The target is an HTH luxR-type domain-containing protein from Anaerolineaceae.

Target sequence: MTQSCLQTTHRNSTLSPAKKTTLTRRQYQCLQLTAAGLTANAIAHRLEISERMVRAHLRDARLRLDARSTAEAVYLALKQNLLE

Starting antibody Fv, numbered sequentially along each chain: VH: DVQLQESGPSLVKPSQTLSLTCSVTGDSISSGAWSWIRKFPGNRLEYMGYVDQFEMTRYNPSLKSRISITRDTSKNQYYLDLNSVTTEDTATYYCANRGLAYWGQGTLVTVSA VL: DIVLTQSPATLSVTPGNSVSLSCRASQSVLPYLHWYQQKSHESPRLLIKFVDDRESGIPSRFSGSGSGTDFTLSINSVETEDFGMYFCQQIKGGRRTFGGGTKLEIK

Folding the sequences together gives this model.
């Protein structure tokens, strides 16, 4: 039934009004340390998780922010007061 | 509307620990990050550091061995401890949110024998 | 360490005239440069964030511009309430430093 496509369109996140984007604890930690100039390897060491997990958290943060790069994600997060 | 208010001693002796409290109303410190800044005689501002919602801290490297910023979310307060002060630590101390859009009124702390 | 050098240290202006305040960084900080105003006996007030993004409630006579290391705060038609100290701040890399300030005073 084609009606489910119309309902999916209603649930499109791009139609969500003015809600503030929220980062998970790990997304926040990884992005904040990236903003401070740490490499993914240094972040992994400091947070005691794998570098692959750091890169995954940064990827998810980029997707949540609709950012094309980690540098853009840092900038957008700072502009939206999601980082300090 | 968010309000920040510094409290603590106005006079501290050299070698002691300067301890200040920032009381926050109108917002919860359990989210965001919360900063301390000081202004020296002669109008020089120095960013001291912050504590965030995950208890991560970042400190000015010039202070890293002497500074501690902590918080108590049950009281909606955060704190500055600056150890081993000298007369060069005489300044007006401000608390502020991390984006520095909201500042306390500032408190003058004089370090003298 | 990123050093911000503000010039001039003092700028005297007759109300109604326009001024430009300079902030120079020892290395590129774009776009992580903010401007603050501090009047006597007041806390600092955020004016401009990220080079040119005026904070809510700040009059349009305040504007910011700049490139990599050279940044300017412009005040068109200075009003008597504008006199006081102006500071630039950089936040690149999580290190936060302020410039030494420019005092804007009545001529």
């Amino acid at each position: 039934m084609t009606q489910s496509c119309l309902q999916t369109t209603h649930r499109n996140s791009t139609l969500s009004p003015a809600k503030k984007t929220t980062l998970t604890r790990r997304q926040y930690q990884c992005l904040q340390l990236t903003a401070a100039g740490l490499t993914a390897n240094a972040i992994a060491h400091r947070l005691e998780i794998s570098e692959r997990m750091v890169r995954a958290h940064l990827r998810d943060a980029r997707l949540r922010l609709d950012a094309r790069s980690t540098a853009e994600a840092v900038y957008l997060a700072l502009k939206q007061n999601l980082l300090e | 509307d968010v309000q920040l208010q510094e409290s603590g001693p106005s006079l501290v002796k050299p070698s002691q620990t300067l301890s200040l409290t920032c009381s926050v109303t109108g917002d919860s410190i359990s989210s965001g990050a919360w900063s301390w800044i000081r202004k020296f005689p002669g109008n020089r501002l120095e960013y001291m550091g912050y504590v965030d919602q995950f208890e991560m801290t970042r400190y000015n490297p010039s202070l890293k061995s002497r500074i501690s910023i902590t918080r108590d979310t049950s009281k909606n307060q955060y704190y500055l401890d600056l150890n081993s002060v000298t007369t060069e630590d005489t300044a007006t101390y401000y608390c502020a949110n991390r984006g520095l859009a909201y500042w306390g009124q500032g408190t003058l702390v004089t370090v003298s024998a | 360490d990123i050093v911000l050098t503000q010039s001039p240290a003092t700028l005297s202006v007759t109300p109604g005239n326009s001024v430009s305040l300079s902030c120079r960084a020892s290395q590129s900080v774009l776009p992580y440069l903010h401007w603050y105003q501090q009047k006597s006996h007041e806390s600092p007030r955020l004016l401009i964030k990220f080079v040119d993004d005026r904070e809510s409630g700040i009059p349009s006579r305040f504007s910011g511009s700049g490139s990599g290391t050279d940044f300017t705060l412009s005040i068109n038609s200075v009003e008597t309430e504008d006199f006081g100290m102006y500071f630039c701040q950089q936040i690149k890399g999580g290190r936060r430093t302020f410039g030494g300030g420019t005092k804007l005073e009545i001529k």

All structures and outcomes here are computed predictions, with no experiment behind them.

How does a mutant with heavy Gln53Asp, heavy Arg98Phe and light Gly93Ala compare with the starting design?

It underperforms badly in silico. Heavy Arg98, in CDR-H3, originally lies against target Glu84, while heavy Gln53 grazes target Tyr28 and light Gly93 skims target Ala35 to Gly37. Removing a positive charge beside a glutamate may be costly, but the mutant cannot be placed reliably on the target. The starting design remains the incumbent, the best so far, on which each new mutant is built.

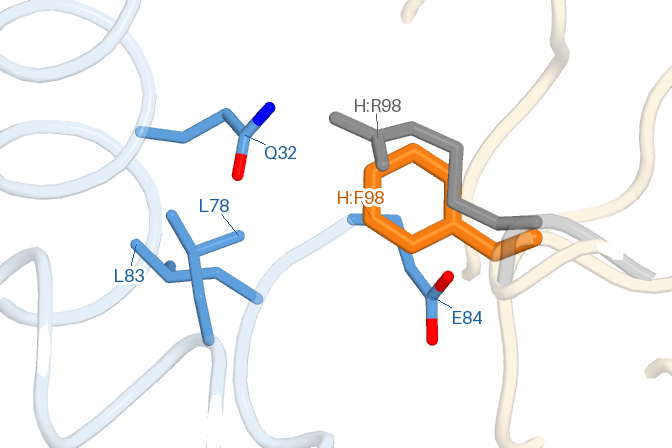
Heavy Arg98Phe overlaid on the earlier pose, with the old side chain gray, the new one orange and target Gln32, Leu78, Leu83 and Glu84 blue. Each close-up shows one of several predicted models, with close polar atoms joined by dashes; the discussion ignores those that don't recur across predictions.

What happens with heavy Arg98Tyr and light Gly93Ile?

The predicted loss is large, and the binding mode is uncertain. Tyrosine can donate a hydrogen bond but offers target Glu84 no countercharge, and isoleucine adds bulk where CDR-L3 runs close to the target. Either could be responsible.

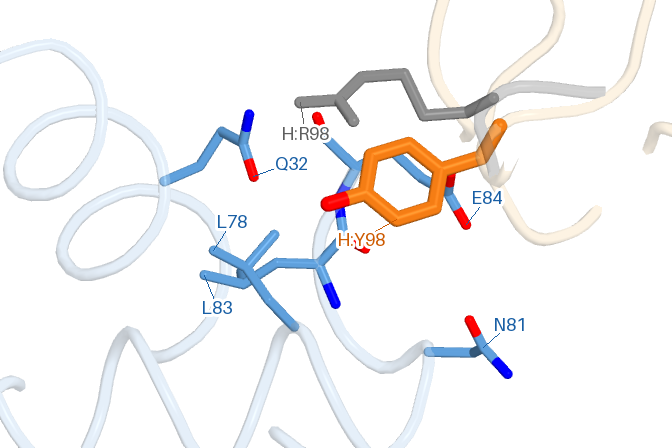
Heavy Arg98Tyr overlaid on the earlier pose, near target Asn81, Leu83 and Glu84.

How does the pairing of heavy Thr57Gly and light Phe50Ile fare?

It is predicted to be strongly deleterious. Light Phe50, in CDR-L2, rests on Tyr75, Leu78 and Lys79 of a target helix, a surface that may suit a flat ring better than a branched chain. Heavy Thr57 has no consistent contact, though glycine could loosen CDR-H2. No dependable structure emerges to separate these ideas.

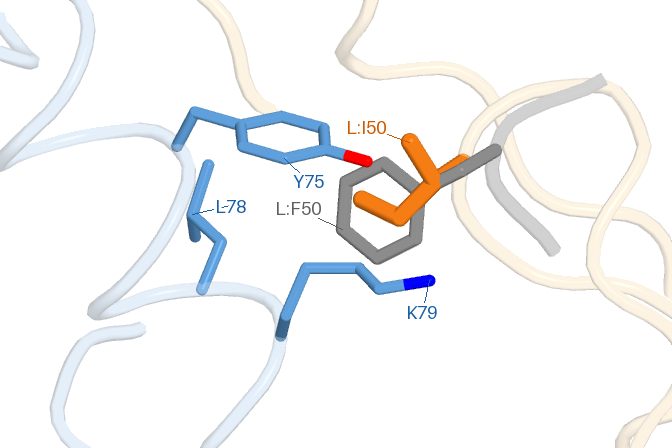
Light Phe50Ile beside target Tyr75, Leu78 and Lys79.

What follows from two changes in CDR-H2, heavy Phe54Tyr and Arg58Leu?

This mutant is a better predicted binder and becomes the incumbent. Heavy Tyr54 keeps the ring's contacts with target Arg25 and Tyr28, and heavy Leu58 meets target Ala36 as arginine did. Hydrogen bonds appear from the heavy Thr57 backbone to target Arg46 and between the backbones of light Gly94 and target Ala36, while light Arg96 loses its bond to the target Glu84 backbone. Leucine plausibly suits the nonpolar alanine better, but the changes are not tested separately.

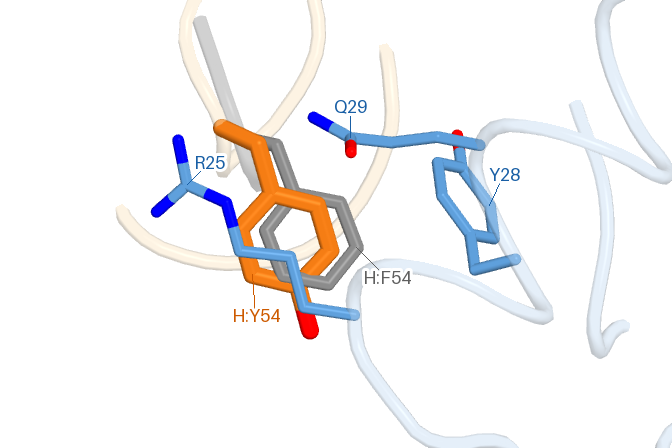
Heavy Phe54Tyr with target Arg25, Tyr28 and Gln29.

What is the effect of heavy Gly32Asn together with light Gly93Asn?

They bring a predicted gain, and both are carried forward. Their own contacts do not explain it: heavy position 32 still has no stable partner, and light position 93 still only brushes target Ala35 to Gly37. Elsewhere, heavy Arg98 gains contact with target Asn81 and Leu82, and heavy Tyr50 meets target Glu84 but loses its hydrogen bond to target Gln32. Heavy Leu58 and light Gly94 lose their interactions with target Ala36. Replacing flexible glycines may act indirectly, through loop shape.

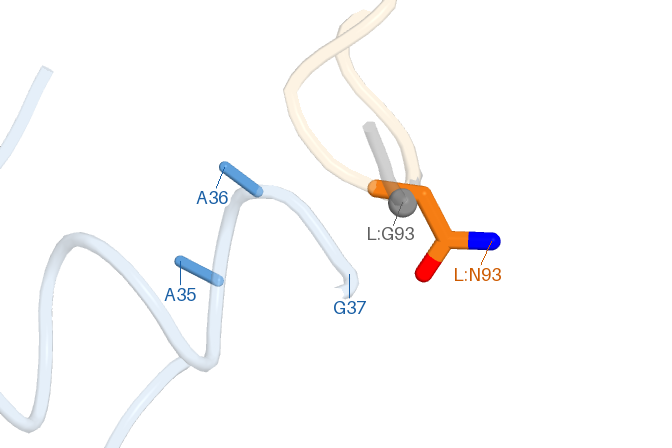
Light Gly93Asn next to target Ala35, Ala36 and Gly37.

Where do heavy Gln53Glu, Tyr54Phe and Gly99Asp leave the design?

They are expected to reduce affinity sharply, and no reliable pose is found. In the incumbent, heavy Gln53 and Tyr54 both lean on target Tyr28, and heavy Gly99 just reaches target Asn81. The added acids may be unwelcome, particularly in CDR-H3, which faces target Glu84.

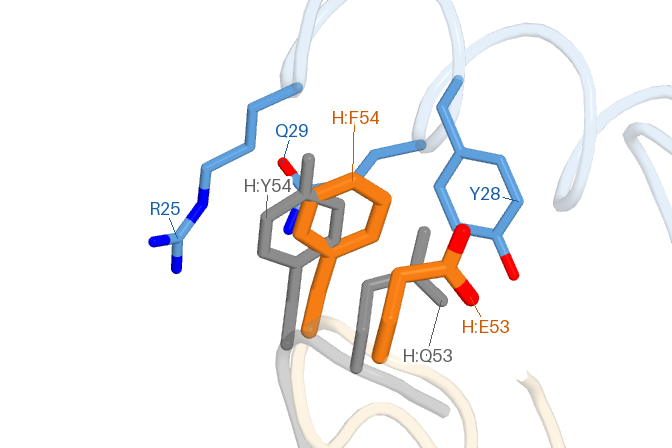
Heavy Tyr54Phe and Gln53Glu overlaid on the earlier pose, by target Arg25, Tyr28 and Gln29.

How do heavy Tyr54Gln and light Asn93Leu compare with the incumbent?

The mutant is a far poorer predicted binder. Heavy Gln54 still touches target Arg25 and Tyr28 and adds a hydrogen bond to target Gln29, while light Leu93 settles against target Gly37. Other contacts form too, but heavy Arg98 leaves target Leu82 and light Ile91 leaves target Leu78. An extra hydrogen bond may not repay the loss of a broad aromatic face.

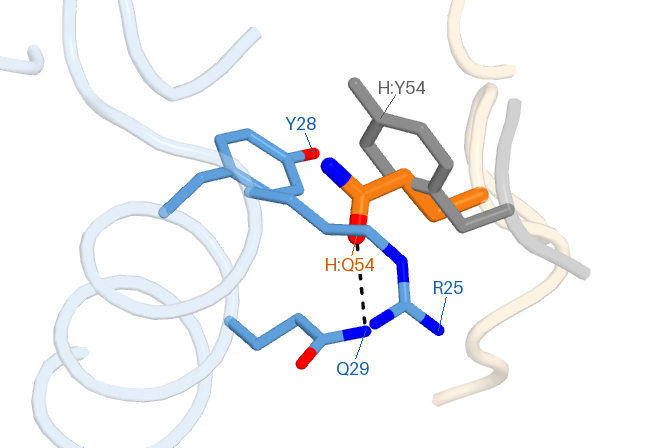
Heavy Tyr54Gln near target Arg25, Tyr28 and Gln29, with the old binder overlaid on the new pose.

What comes of combining heavy Tyr54Phe with light Phe50Ala?

A large predicted loss results, with no trustworthy placement. Heavy position 54 loses only a hydroxyl and returns to its starting residue. The likelier cause is light Ala50, which is too small to cover target Tyr75, Leu78 and Lys79 as the ring does.

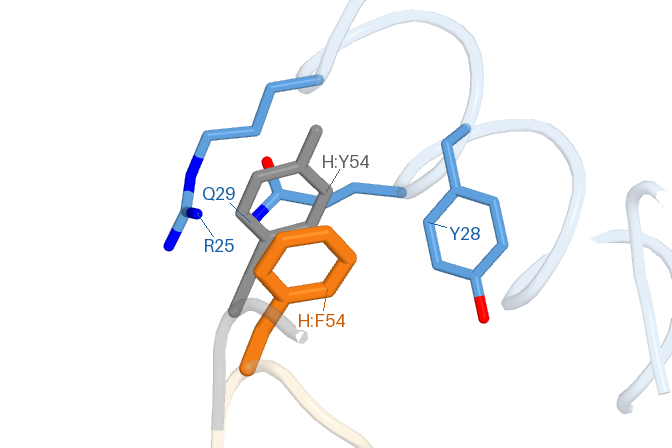
Heavy Tyr54Phe beside target Arg25, Tyr28 and Gln29.

How does the design respond to heavy Arg98Glu, light Phe50Tyr and light Asn93Ile?

It underperforms by a wide margin in silico. The incumbent's heavy Arg98 lies along target Asn81 to Glu84 and forms a salt bridge with Glu84, so reversing its charge probably causes repulsion. Without a credible pose, the roles of the light-chain changes remain unknown.

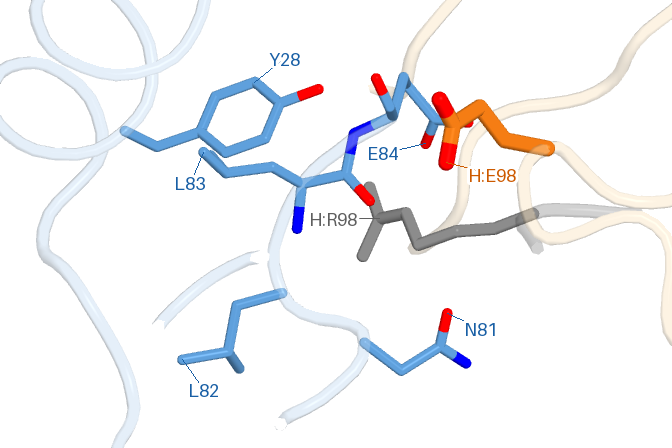
Heavy Arg98Glu overlaid on the earlier pose, with target Tyr28 and Asn81 to Glu84.

What do heavy Tyr54Trp and light Pro31Lys do?

Together they are predicted to be highly deleterious, and the complex is left poorly defined. Tryptophan may be too large for tyrosine's place against target Arg25 and Tyr28. In CDR-L1, lysine replaces a compact, rigid proline that rests on target Tyr75, which could unsettle the loop.

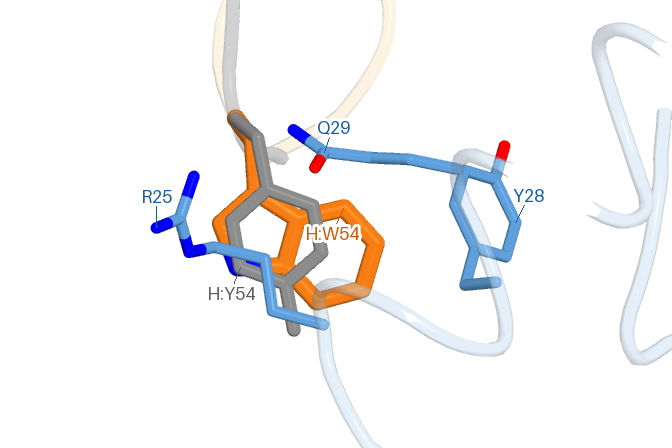
Heavy Tyr54Trp with target Arg25, Tyr28 and Gln29.

What if the light chain takes Pro31Ile and Phe50Ile?

Affinity is expected to fall steeply. Both original residues touch target Tyr75, and the mutant's contacts cannot be assigned with confidence. Since isoleucine is also nonpolar, the result suggests that shape matters along this helix as well as hydrophobicity.

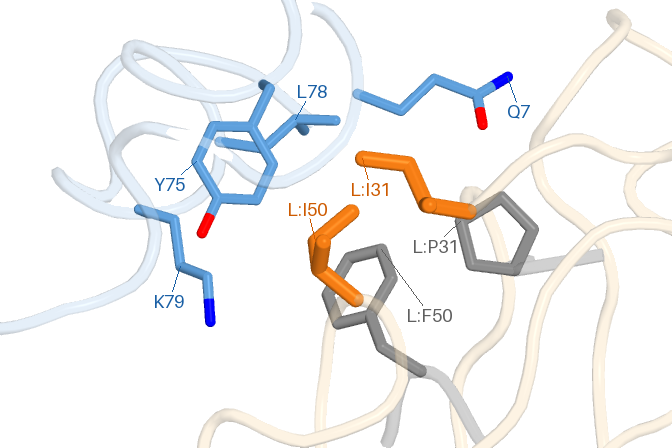
Light Phe50Ile and Pro31Ile near target Tyr75, Leu78 and Lys79.

How does a mutant carrying heavy Tyr50Phe, heavy Leu100Tyr and light Arg95Gln fare?

It outperforms the incumbent in silico and takes its place. Heavy Leu100 has no lasting contact, whereas Tyr100 lies against target Glu84 and hydrogen-bonds to it. Heavy Phe50 keeps tyrosine's contacts with target Gln32 and Glu84, and light position 95 stays unengaged. Heavy Arg98 trades its salt bridge for a hydrogen bond to target Tyr28, while heavy Met56 and Leu58 gain contact with target Tyr28 and Ala36, respectively. The new donor at heavy position 100 is a plausible contributor, though its effect is not isolated.

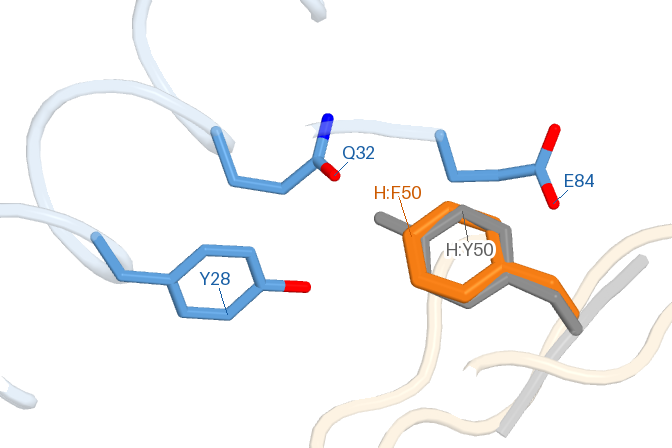
Heavy Tyr50Phe among target Tyr28, Gln32 and Glu84.

What results from heavy Thr57Tyr, light Pro31Trp and light Phe50Ile?

This is a much poorer predicted binder. Heavy Tyr57 keeps the backbone bond to target Arg46, light Ile50 retains phenylalanine's partners, and light Trp31 extends beyond target Tyr75 to Leu6, Val74 and Leu78. Light Lys49 gains hydrogen bonds, but light Tyr32 moves from target Tyr75 to Val74, and light Gly94 loses its backbone bond to target Ala35. The bulky tryptophan may gain its contacts at the expense of its neighbors' fit.

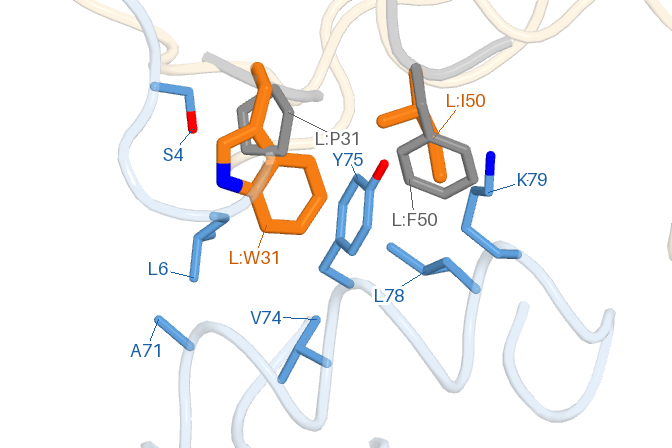
Light Phe50Ile and Pro31Trp near target Leu6, Val74, Tyr75, Leu78 and Lys79, with the old binder overlaid on the new pose.

What happens when CDR-H3 receives heavy Arg98Gln and Gly99Leu?

The result is a predicted loss. Heavy Arg98 hydrogen-bonds to target Tyr28 and the Leu82 backbone and lies along Asn81 to Leu83, whereas the shorter glutamine merely grazes target Glu84. Heavy Tyr100 also loses its bond to that glutamate. The closer contact of heavy Leu99 with target Asn81 apparently does not compensate.

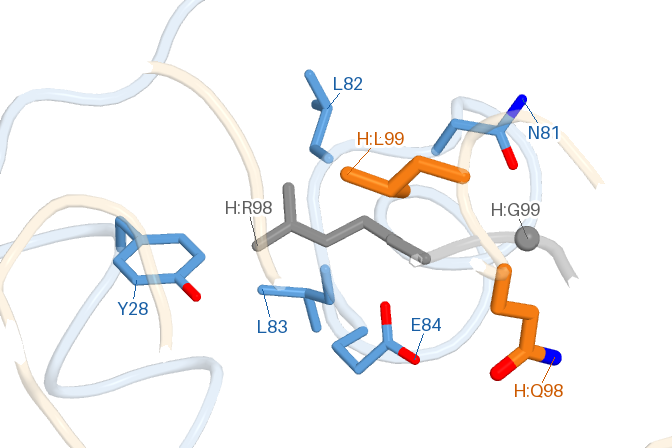
Heavy Arg98Gln and Gly99Leu with target Tyr28 and Asn81 to Glu84.

How do heavy Asp52Thr and Leu58Met affect the design?

They are expected to reduce affinity. Heavy Thr52 still touches target Tyr28 but lacks aspartate's hydrogen bond, and heavy Met58 keeps target Ala36 but loses Leu33. Heavy Arg98 also gives up its bonds to target Tyr28 and Leu82, although the heavy Gly99 backbone gains one to target Glu84. Aspartate may help organize the polar network around the target tyrosine.

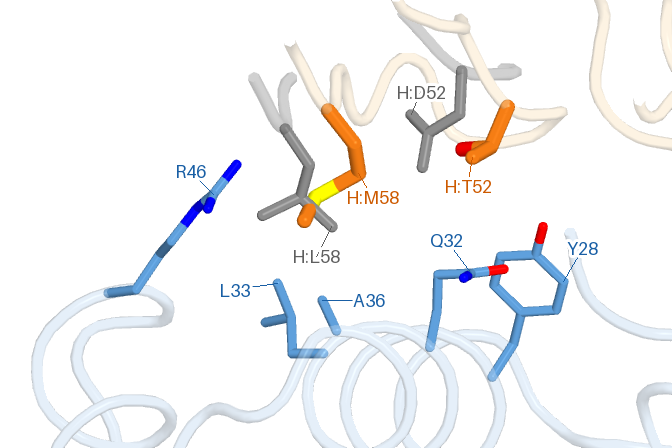
Heavy Leu58Met and Asp52Thr near target Tyr28, Leu33 and Ala36.

What is the outcome of heavy Arg98Ser with Tyr100Arg?

The pair is predicted to be roughly neutral, so the incumbent stays. Heavy Ser98 gives up arginine's contacts and hydrogen-bonds to target Glu84, while heavy Arg100 replaces tyrosine's hydrogen bond to that glutamate with a salt bridge. Arginine is thus replaceable at heavy position 98 in this setting, perhaps because the loop keeps its positive charge.

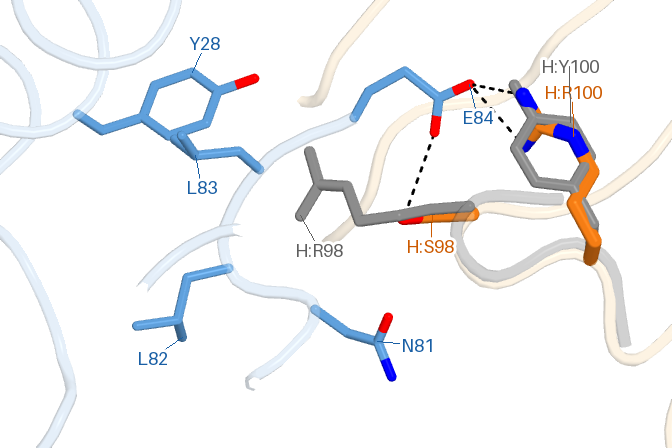
Heavy Arg98Ser and Tyr100Arg with target Tyr28 and Asn81 to Glu84.

How does heavy Gly99Leu fare alongside light Asn93Thr?

The mutant underperforms in silico. Heavy Leu99 presses on target Asn81, which glycine only skims, and light Thr93 loses asparagine's faint contact with target Ala35 to Gly37. The binder shifts, heavy Gln53 leaves target Tyr28, and heavy Arg98 loses its bonds to target Tyr28 and Leu82. Both mutants with heavy Leu99 disturb neighboring hydrogen bonds, suggesting that the loop fits better with glycine.

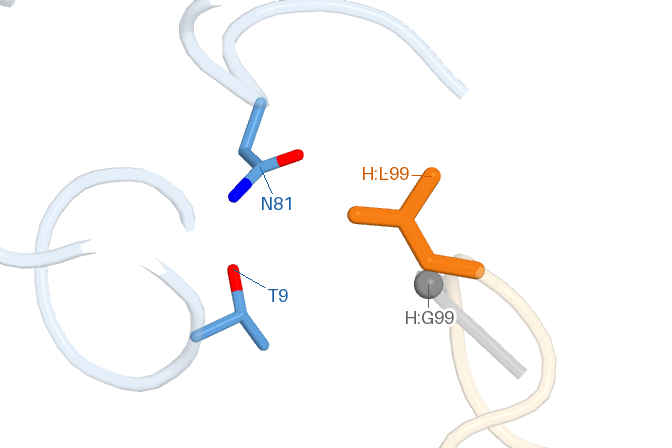
Heavy Gly99Leu near target Thr9 and Asn81, with the old binder overlaid on the new pose.

The best design overall carries heavy Gly32Asn, Tyr50Phe, Phe54Tyr, Arg58Leu and Leu100Tyr, with light Gly93Asn and Arg95Gln. It is a far better predicted binder than the start, and its interface is modelled with confidence.

Final sequence: VH: DVQLQESGPSLVKPSQTLSLTCSVTGDSISSNAWSWIRKFPGNRLEYMGFVDQYEMTLYNPSLKSRISITRDTSKNQYYLDLNSVTTEDTATYYCANRGYAYWGQGTLVTVSA VL: DIVLTQSPATLSVTPGNSVSLSCRASQSVLPYLHWYQQKSHESPRLLIKFVDDRESGIPSRFSGSGSGTDFTLSINSVETEDFGMYFCQQIKNGQRTFGGGTKLEIK

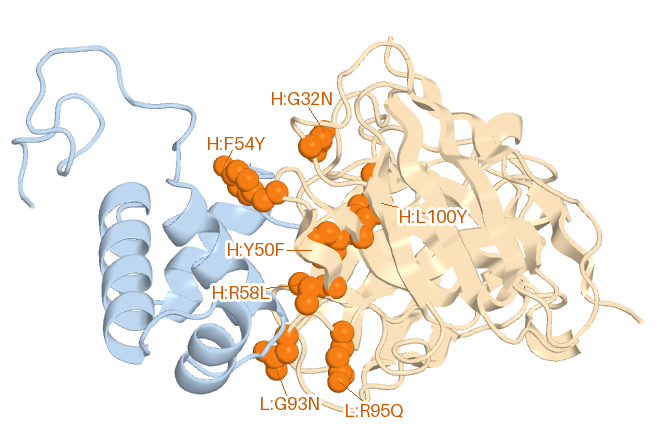
The final complex, with the target pale blue, the binder pale orange and side chains that differ from the start as orange spheres.

The predictions favor a binder that surrounds target Glu84 with hydrogen-bond donors and positive charge, supplied here by heavy Ser35, heavy Tyr100 and light Arg96, while heavy Arg98 links the adjoining target loop to Tyr28. Along the target helix from Arg25 to Ala36, they favor aromatic rings at heavy positions 50 and 54, a hydrogen-bond acceptor at heavy 52, and nonpolar chains such as heavy Met56 and Leu58. Against target Tyr75, Leu78 and Lys79, they favor keeping the rings of light Pro31, Tyr32 and Phe50, with light Asp53 pairing with the lysine.

They disfavor adding acids to CDR-H3, removing its arginine without supplying another, enlarging heavy Gly99, and replacing light Pro31 or Phe50. Because every mutant combines changes, each of these preferences is an inference.